The starting design is an antibody Fv modelled against a tyrosyl-tRNA synthetase sequence from Bacillales, possibly a single domain of the enzyme. Every statement about binding here is inferred from predicted structures, and nothing has been measured.

Target: MPQVTLSNDTTNIVEVLIETGISPSKRQAREDVNNGAIYINGERQQDVNYALAPEDKIDGEFTIIRRGKKKYFMVNYQ

Starting design: VH: QVQLQQPGAELVKPGASVKLSCKASGYDFKFSIMHWVKQRPGHGLEWIGEIFPIIGTINYNEKIQKKATLTADKSSSTAFMQLSSLTSEDSAVYYCARDENDWELNVWGAGTTVTVSS VL: DILLTQSPAILSVSPGERVSFSCRASQSVDSDLHWYQQRTNGSPRLLIKYASTLASGIPSRFSGSGSGTDFTLSINSVESEDIANYYCQQGYSDPLTFGSGTKLEIK

In silico complex, binder last:
């Protein structure tokens, strides 16, 4: 599973997808979220204004993001 | 080294259920997707479904009759598939296979041969 | 479902010959097409991933090519240990599907 890194200051889901490189552009990130292609720890997220919360960290350490059908990423925090 | 250990054979009666195990070693079990694949004698390979243990996501092949229930025990690094309401058409070899998030099955178990005797 | 058609069903060749296996998808799978070897009484073994990438531990006589709908697995000099069934598999769309297989026989 690819591992990507996120700064502690980035919480908006669209900005998360760009900073981590999971989405190639802000436009694509917004489309992916709106179209239901983004899952946070197995749960679909369709609100482009969503901000990652402490509860989105598994064991307080990482988050699993899926883009599309099967592209999983482990998000580690700096 | 990465290994998937499956029991070699299961003999079951029609109408019964069986729970097949797949014990993983040599990698962190919960971070890989586990797939299950059916192979009948003289037939090709048929995908049953998958489970991702770290997040608990399960997907089944919706184009076949649902016989399988997938589970995983992270503490024992073991994936399970329960097959229910068995008929002779369920007699097959059942494989577990590991996927590292890229849709290719890079490690396979030796398979469990299920025989449903009528 | 994406149908994978493998042809021919049986290939019979002499040791040292080049052989090619065909897999055709009913719709584009981009490069999300993988090849497996299954020897008699064995489990499948990954040979080629993503159309052309050789899997770890696989001899260099194996190669793959193609994208979209037409894919080829090749063995540039067949050896007796290559007697097996060969399957293609797509990972592009659910459900994951396999081809019907091609049996390789060595004369």
């Amino acid at each position: 599973m690819p591992q990507v890194t996120l700064s502690n200051d980035t919480t908006n889901i669209v900005e998360v997808l760009i900073e981590t490189g999971i989405s190639p552009s802000k436009r694509q990130a917004r489309e992916d979220v709106n179209n239901g292609a983004i899952y946070i720890n197995g749960e679909r997220q369709q609100d482009v204004n969503y901000a990652l919360a402490p509860e989105d960290k598994i064991d307080g350490e990482f988050t699993i993001i899926r883009r599309g059908k099967k592209k999983y990423f482990m998000v580690n925090y700096q | 080294q990465v290994q998937l250990q499956q029991p070699g054979a299961e003999l079951v009666k029609p109408g019964a259920s069986v729970k097949l195990s797949c014990k993983a070693s040599g990698y962190d079990f919960k971070f890989s997707i586990m797939h299950w694949v059916k192979q009948r004698p003289g037939h090709g390979l048929e995908w049953i479904g998958e489970i991702f243990p770290i997040i608990g996501t399960i997907n089944y092949n919706e184009k076949i009759q649902k016989k399988a229930t997938l589970t995983a025990d992270k503490s024992s690094s073991t994936a399970f598939m329960q097959l229910s309401s068995l008929t002779s058409e369920d007699s097959a070899v059942y494989y577990c296979a590991r996927d590292e998030n890229d849709w290719e099955l890079n490690v396979w178990g030796a398979g469990t041969t299920v025989t449903v005797s009528s | 479902d994406i149908l994978l058609t493998q042809s021919p069903a049986i290939l019979s060749v002499s040791p040292g010959e080049r052989v090619s296996f065909s897999c055709r998808a009913s719709q584009s799978v981009d490069s999300d097409l993988h090849w497996y070897q299954q020897r008699t009484n064995g489990s499948p073994r990954l040979l080629i991933k993503y159309a052309s990438t050789l899997a770890s531990g696989i001899p260099s006589r194996f190669s793959g090519s193609g994208s979209g709908t037409d894919f080829t697995l090749s063995i540039n000099s067949v050896e007796s240990e290559d007697i097996a069934n060969y399957y293609c598999q797509q990972g592009y769309s659910d459900p994951l599907t396999f081809g019907s297989g091609t049996k390789l026989e060595i004369k």

Binder residues carry H: or L: for the heavy or light chain, and target residues have no prefix. Numbering runs sequentially along each chain and follows no antibody scheme.

The Fv sits on the target mainly through its heavy-chain loops. In CDR-H1, H:F31 lies against M1, F62 and M74, and H:I33 against Y72. In CDR-H2, H:F52 meets M1 and Y72, H:I54 covers I58 and F62, and H:I55 reaches N41, I64 and Y72. In CDR-H3, H:N101 rests on Y72 and hydrogen-bonds to its backbone, while H:W103 leans on K70. This is the first working design, and each variant is built on and compared with the working design of the moment.

The first variant is L:Y92D, in CDR-L3, and predicted binding holds steady. The tyrosine has no consistent target contact, and the aspartate only brushes K70, forming no salt bridge. H:N101 picks up P2, but the change is not kept.

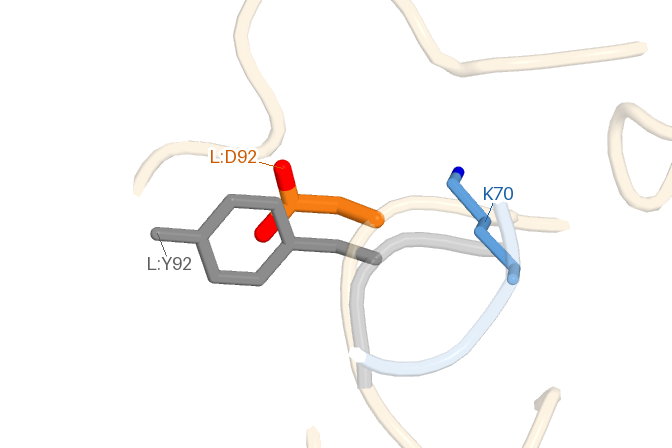
L:Y92D beside K70, with the old side chain in gray, the new one in orange and target residues in blue. Each close-up shows one of several predicted models, with close polar atoms joined by dashes; only those that persist from model to model count as bonds in the text.

With H:I55V, the modelled association seems to deteriorate. The shorter valine keeps N41 and I64 and adds G42, but no longer reaches Y72. H:N101 also loses its hydrogen bond to the Y72 backbone, so the loop may seat less well around the smaller side chain. Isoleucine stays.

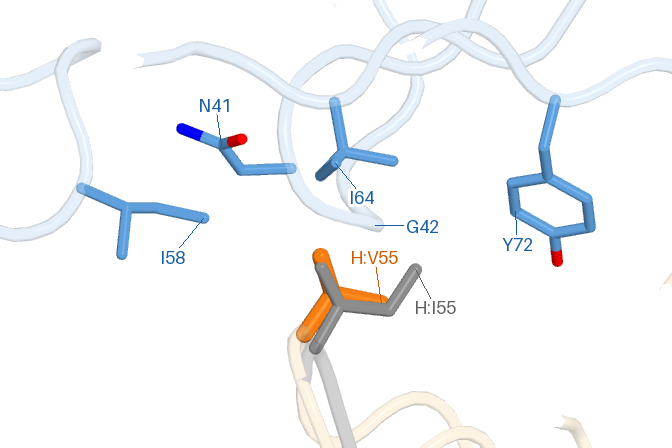
H:I55V with N41, G42, I58, I64 and Y72.

Relative to the working design, H:F31N, H:N101G and H:W103P together make the predicted interaction weaker. The asparagine retains only M74 of the phenylalanine's partners, the glycine gives up the Y72 backbone bond, and the proline loses K70. H:F52 gains I64, H:E100 makes a backbone hydrogen bond with M1, and L:D94 forms a salt bridge with K70. These apparently cannot replace the lost side chains, and the set is dropped.

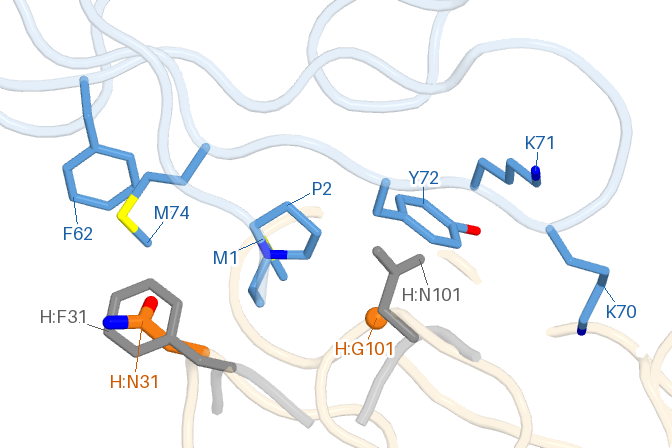
H:N101G and H:F31N with M1, P2, F62, K70, Y72 and M74.

With H:I54N installed, the Fv is expected to be a far inferior binder. The isoleucine covers I58 and F62, whereas the variant cannot be placed on the target with confidence. A polar amide is probably a poor match for this greasy patch, and H:I54 remains.

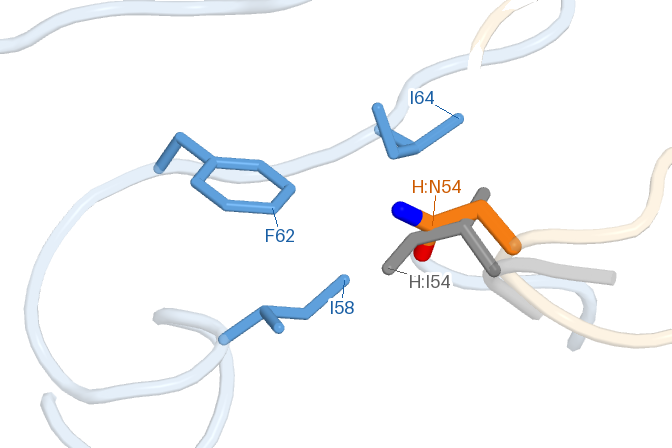
H:I54N with I58, F62 and I64.

The takeaway for H:F52Y is that predicted binding deteriorates. The ring stays on Y72 but leaves M1, and both the H:I33 contact and the H:N101 hydrogen bond with Y72 disappear. The added hydroxyl may be hard to accommodate in these nonpolar surroundings. Phenylalanine is retained.

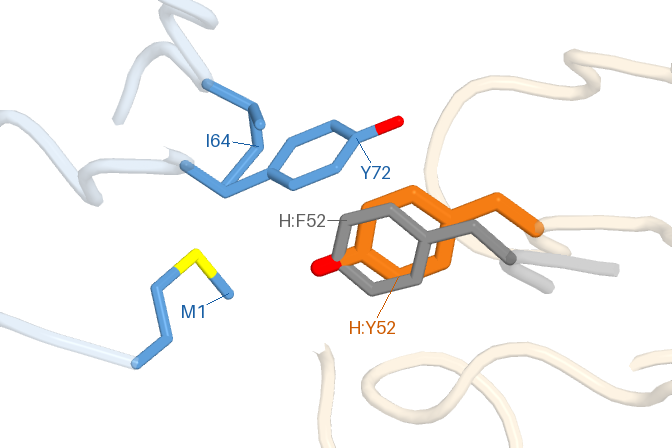
H:F52Y with M1, I64 and Y72.

With H:E50Y, H:N101M and L:Y92S, the computed association seems to improve. In CDR-H2, a glutamate with no lasting contact becomes a tyrosine that hydrogen-bonds to Y72. The methionine trades the asparagine's backbone bond for nonpolar contact with M1 and Y72, and the serine just grazes K70. H:F52 and H:I54 also gain I64, and H:W103 gains Y72. Fuller enclosure of Y72 is a plausible explanation, though no single change can be credited. All three enter the working design.

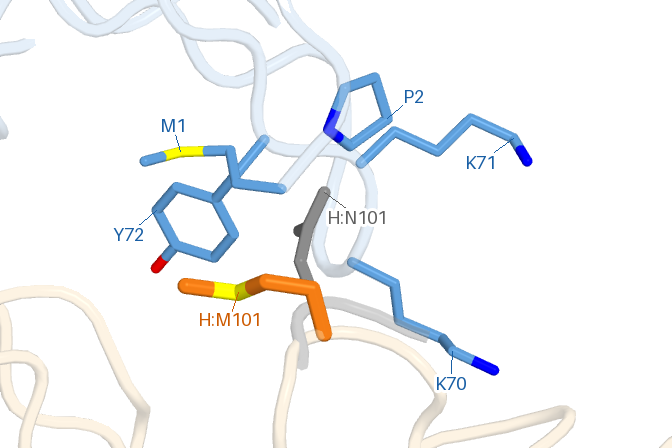
H:N101M with M1, P2, K70, K71 and Y72.

Against this new working design, H:F31P makes the predicted interaction weaker. The phenylalanine lies on F62 and M74, while the proline finds no stable partner. In this pose the smaller ring seems to leave the patch uncovered, and the change is set aside.

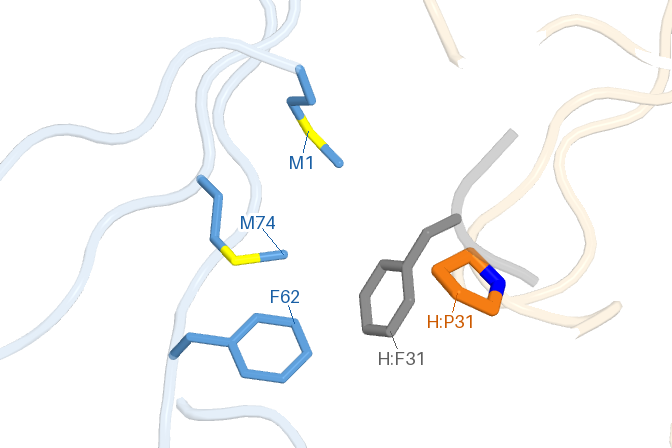
H:F31P with M1, F62 and M74.

With H:F52Y installed in the current background, the Fv is predicted to be a far inferior binder. Tyrosine keeps I64 and Y72 but again loses M1. The repeat supports the idea that the hydroxyl fits poorly here, although the contacts do not account for the size of the drop. H:F52 stays.

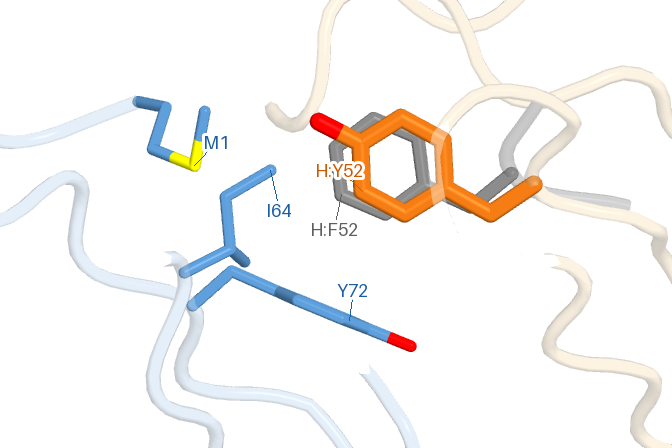
H:F52Y in the updated design, with M1, I64 and Y72.

For L:D32Q, in CDR-L1, the takeaway is that modelled binding holds steady. Neither side chain engages the target consistently. Elsewhere, L:D94 gains a salt bridge with K70, while L:G91 loses its backbone hydrogen bond to K70 and H:I55 leaves Y72. The working design is unchanged.

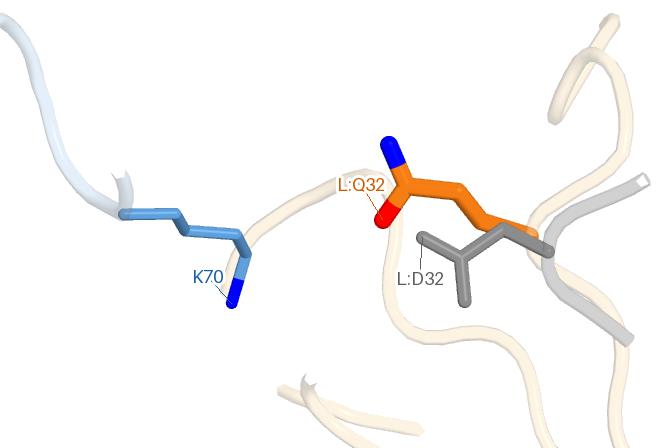
L:D32Q with K70.

With L:G91I, in CDR-L3, the predicted association seems to improve. The contacts do not explain this: the glycine's backbone hydrogen bond to K70 gives way to a glancing touch, and H:I55 loses Y72. A branched residue might stiffen the loop or support its neighbours, but that is conjecture. L:I91 is carried forward.

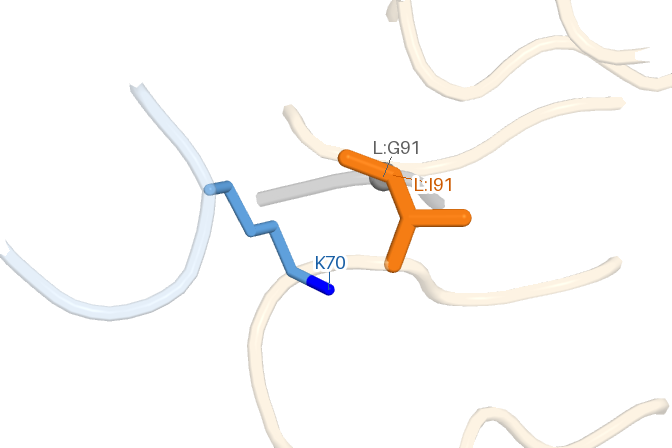
L:G91I with K70.

Compared with the working design, H:I33R, L:S92I and L:D94E make the computed interaction much weaker. H:R33 only skims Y72 and L:I92 only skims K70, like the residues they replace. The longer glutamate loses the aspartate's salt bridge with K70 and merely brushes K69, and H:W103 comes off Y72. Those losses may matter, as may placing an arginine near a lysine-rich loop. None of the changes is kept.

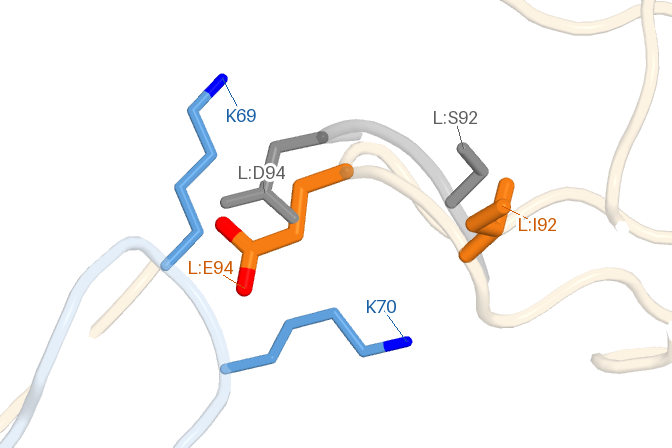
L:D94E and L:S92I with K69 and K70.

With H:Y50E, H:W103Y and L:L96I installed, the Fv is expected to be an inferior binder. Restoring the glutamate removes the hydrogen bond to Y72. H:Y103 still rests on K70 but lacks the tryptophan's bond to the K70 backbone and its contact with Y72. In CDR-L3, L:I96 touches K70 as lightly as the leucine does, and H:I54 loses I64. A looser hold on Y72 is the likely cost, and the set is discarded.

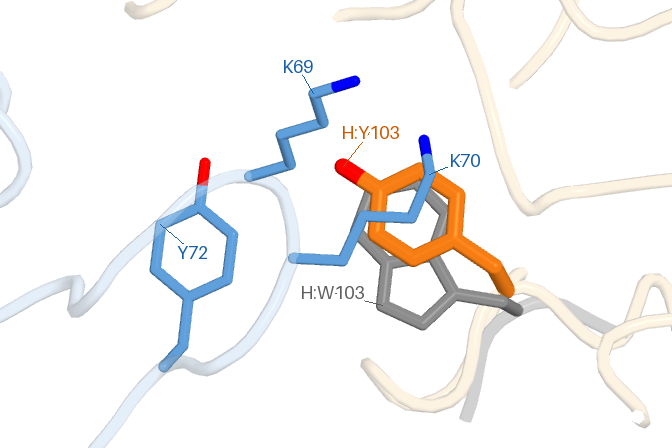
H:W103Y with K69, K70 and Y72.

The takeaway for H:F52G is that predicted binding deteriorates sharply. The ring that lies against M1 and Y72 is gone, and the model finds no reliable placement for the Fv. Glycine probably leaves a cavity and loosens CDR-H2, so phenylalanine stays.

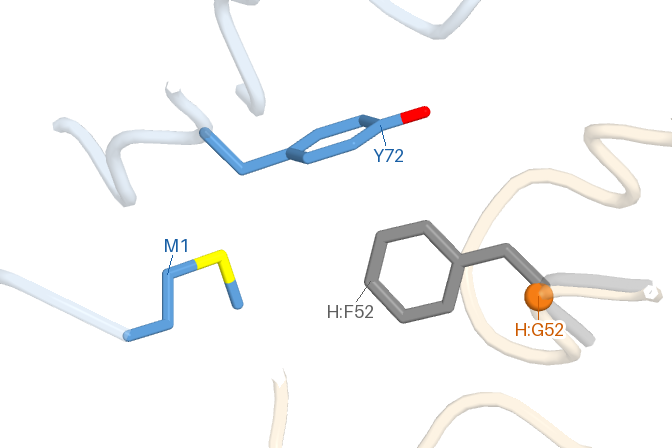
H:F52G laid onto the earlier design's pose, with M1 and Y72.

With H:Y50R, H:I54V and L:D94T, the modelled association seems to deteriorate greatly. The arginine still hydrogen-bonds to Y72 but brings its positive charge close to R66. The valine keeps F62 while losing I58 and I64, and the threonine forfeits the K70 salt bridge. H:W103 swaps its K70 backbone bond for one to K69 and leaves Y72, L:S92 also bonds to K69, and H:F52 loses M1. Repulsion, thinner packing and the lost charge pair could each contribute, and the variant is dropped.

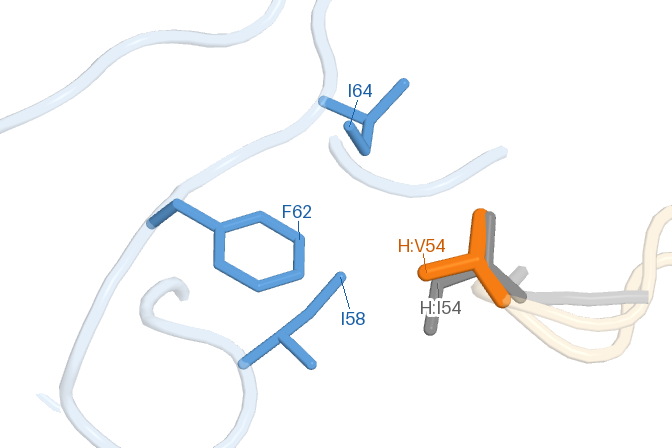
H:I54V with I58, F62 and I64.

Relative to the present working design, H:F31P makes the predicted interaction stronger. This time the proline nestles among M1, F62, I64 and M74, where the phenylalanine reaches only F62 and M74. H:K30 gains M1, H:I33 gains Y72 and H:I55 gains G42, while H:F52 loses M1 and H:I54 loses I64. The compact ring may let CDR-H1 settle closer. Only L:G91I separates this variant from the earlier proline one, so the benefit appears to depend on background, for reasons the contacts do not reveal. H:P31 is carried forward.

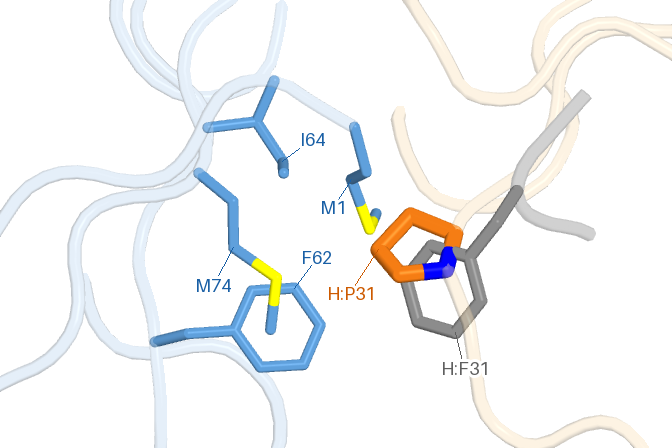
H:F31P with M1, F62, I64 and M74.

With H:W103Q installed, the Fv is predicted to be an inferior binder. Glutamine stays against K70 but loses the backbone hydrogen bond and the contact with Y72, and H:D102 loses its bond to the M1 backbone. The indole seems to provide both reach and a well-placed donor, so tryptophan remains.

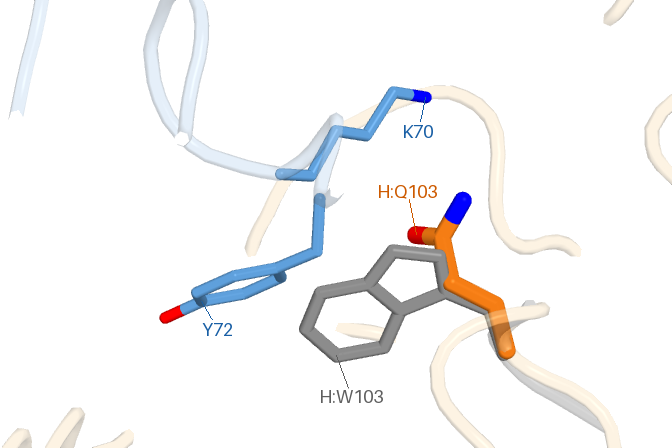
H:W103Q with K70 and Y72.

The best design overall carries H:F31P, H:E50Y, H:N101M, L:G91I and L:Y92S. It is predicted to bind far better than the start, and its interface is modelled with confidence.

Final design: VH: QVQLQQPGAELVKPGASVKLSCKASGYDFKPSIMHWVKQRPGHGLEWIGYIFPIIGTINYNEKIQKKATLTADKSSSTAFMQLSSLTSEDSAVYYCARDEMDWELNVWGAGTTVTVSS VL: DILLTQSPAILSVSPGERVSFSCRASQSVDSDLHWYQQRTNGSPRLLIKYASTLASGIPSRFSGSGSGTDFTLSINSVESEDIANYYCQQISSDPLTFGSGTKLEIK

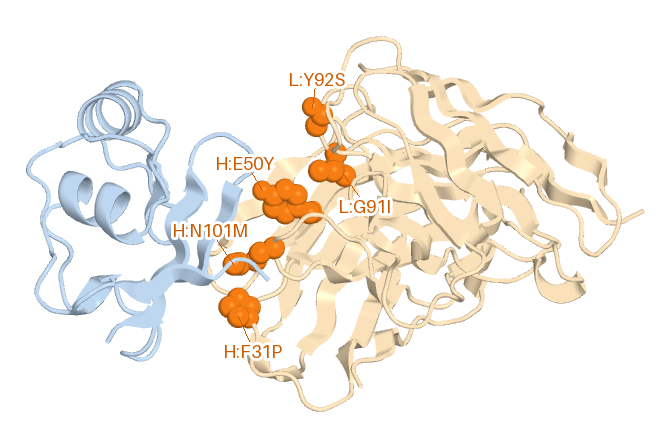
The final complex, with the target in pale blue, the binder in pale orange and the side chains that differ from the start as orange spheres.

On this target, the predictions favor nonpolar cover over the strand residues I64, Y72, F73 and M74 and the nearby loop residues M1, I58 and F62. Y72 is the centre, surrounded by H:I33, H:F52, H:M101, H:W103 and the hydrogen-bonding H:Y50. The flexible H:M101 stretches from M1 and P2 across to M74, although it and H:Y50 are only ever introduced together. The models prefer phenylalanine at H:52 and isoleucine at H:54 and H:55. Proline at H:31 is favored only in the background containing L:I91.

Polar contacts lie around this core. H:W103 bonds to the K70 backbone, H:D102 bonds to the M1 backbone, and the short acid L:D94 pairs with K70. The predictions argue against tyrosine or glycine at H:52, a polar residue at H:54, a shorter one at H:55, and replacing H:W103. With less certainty, since these changes come in groups, they also disfavor positive charge near R66 and giving up the aspartate at L:94.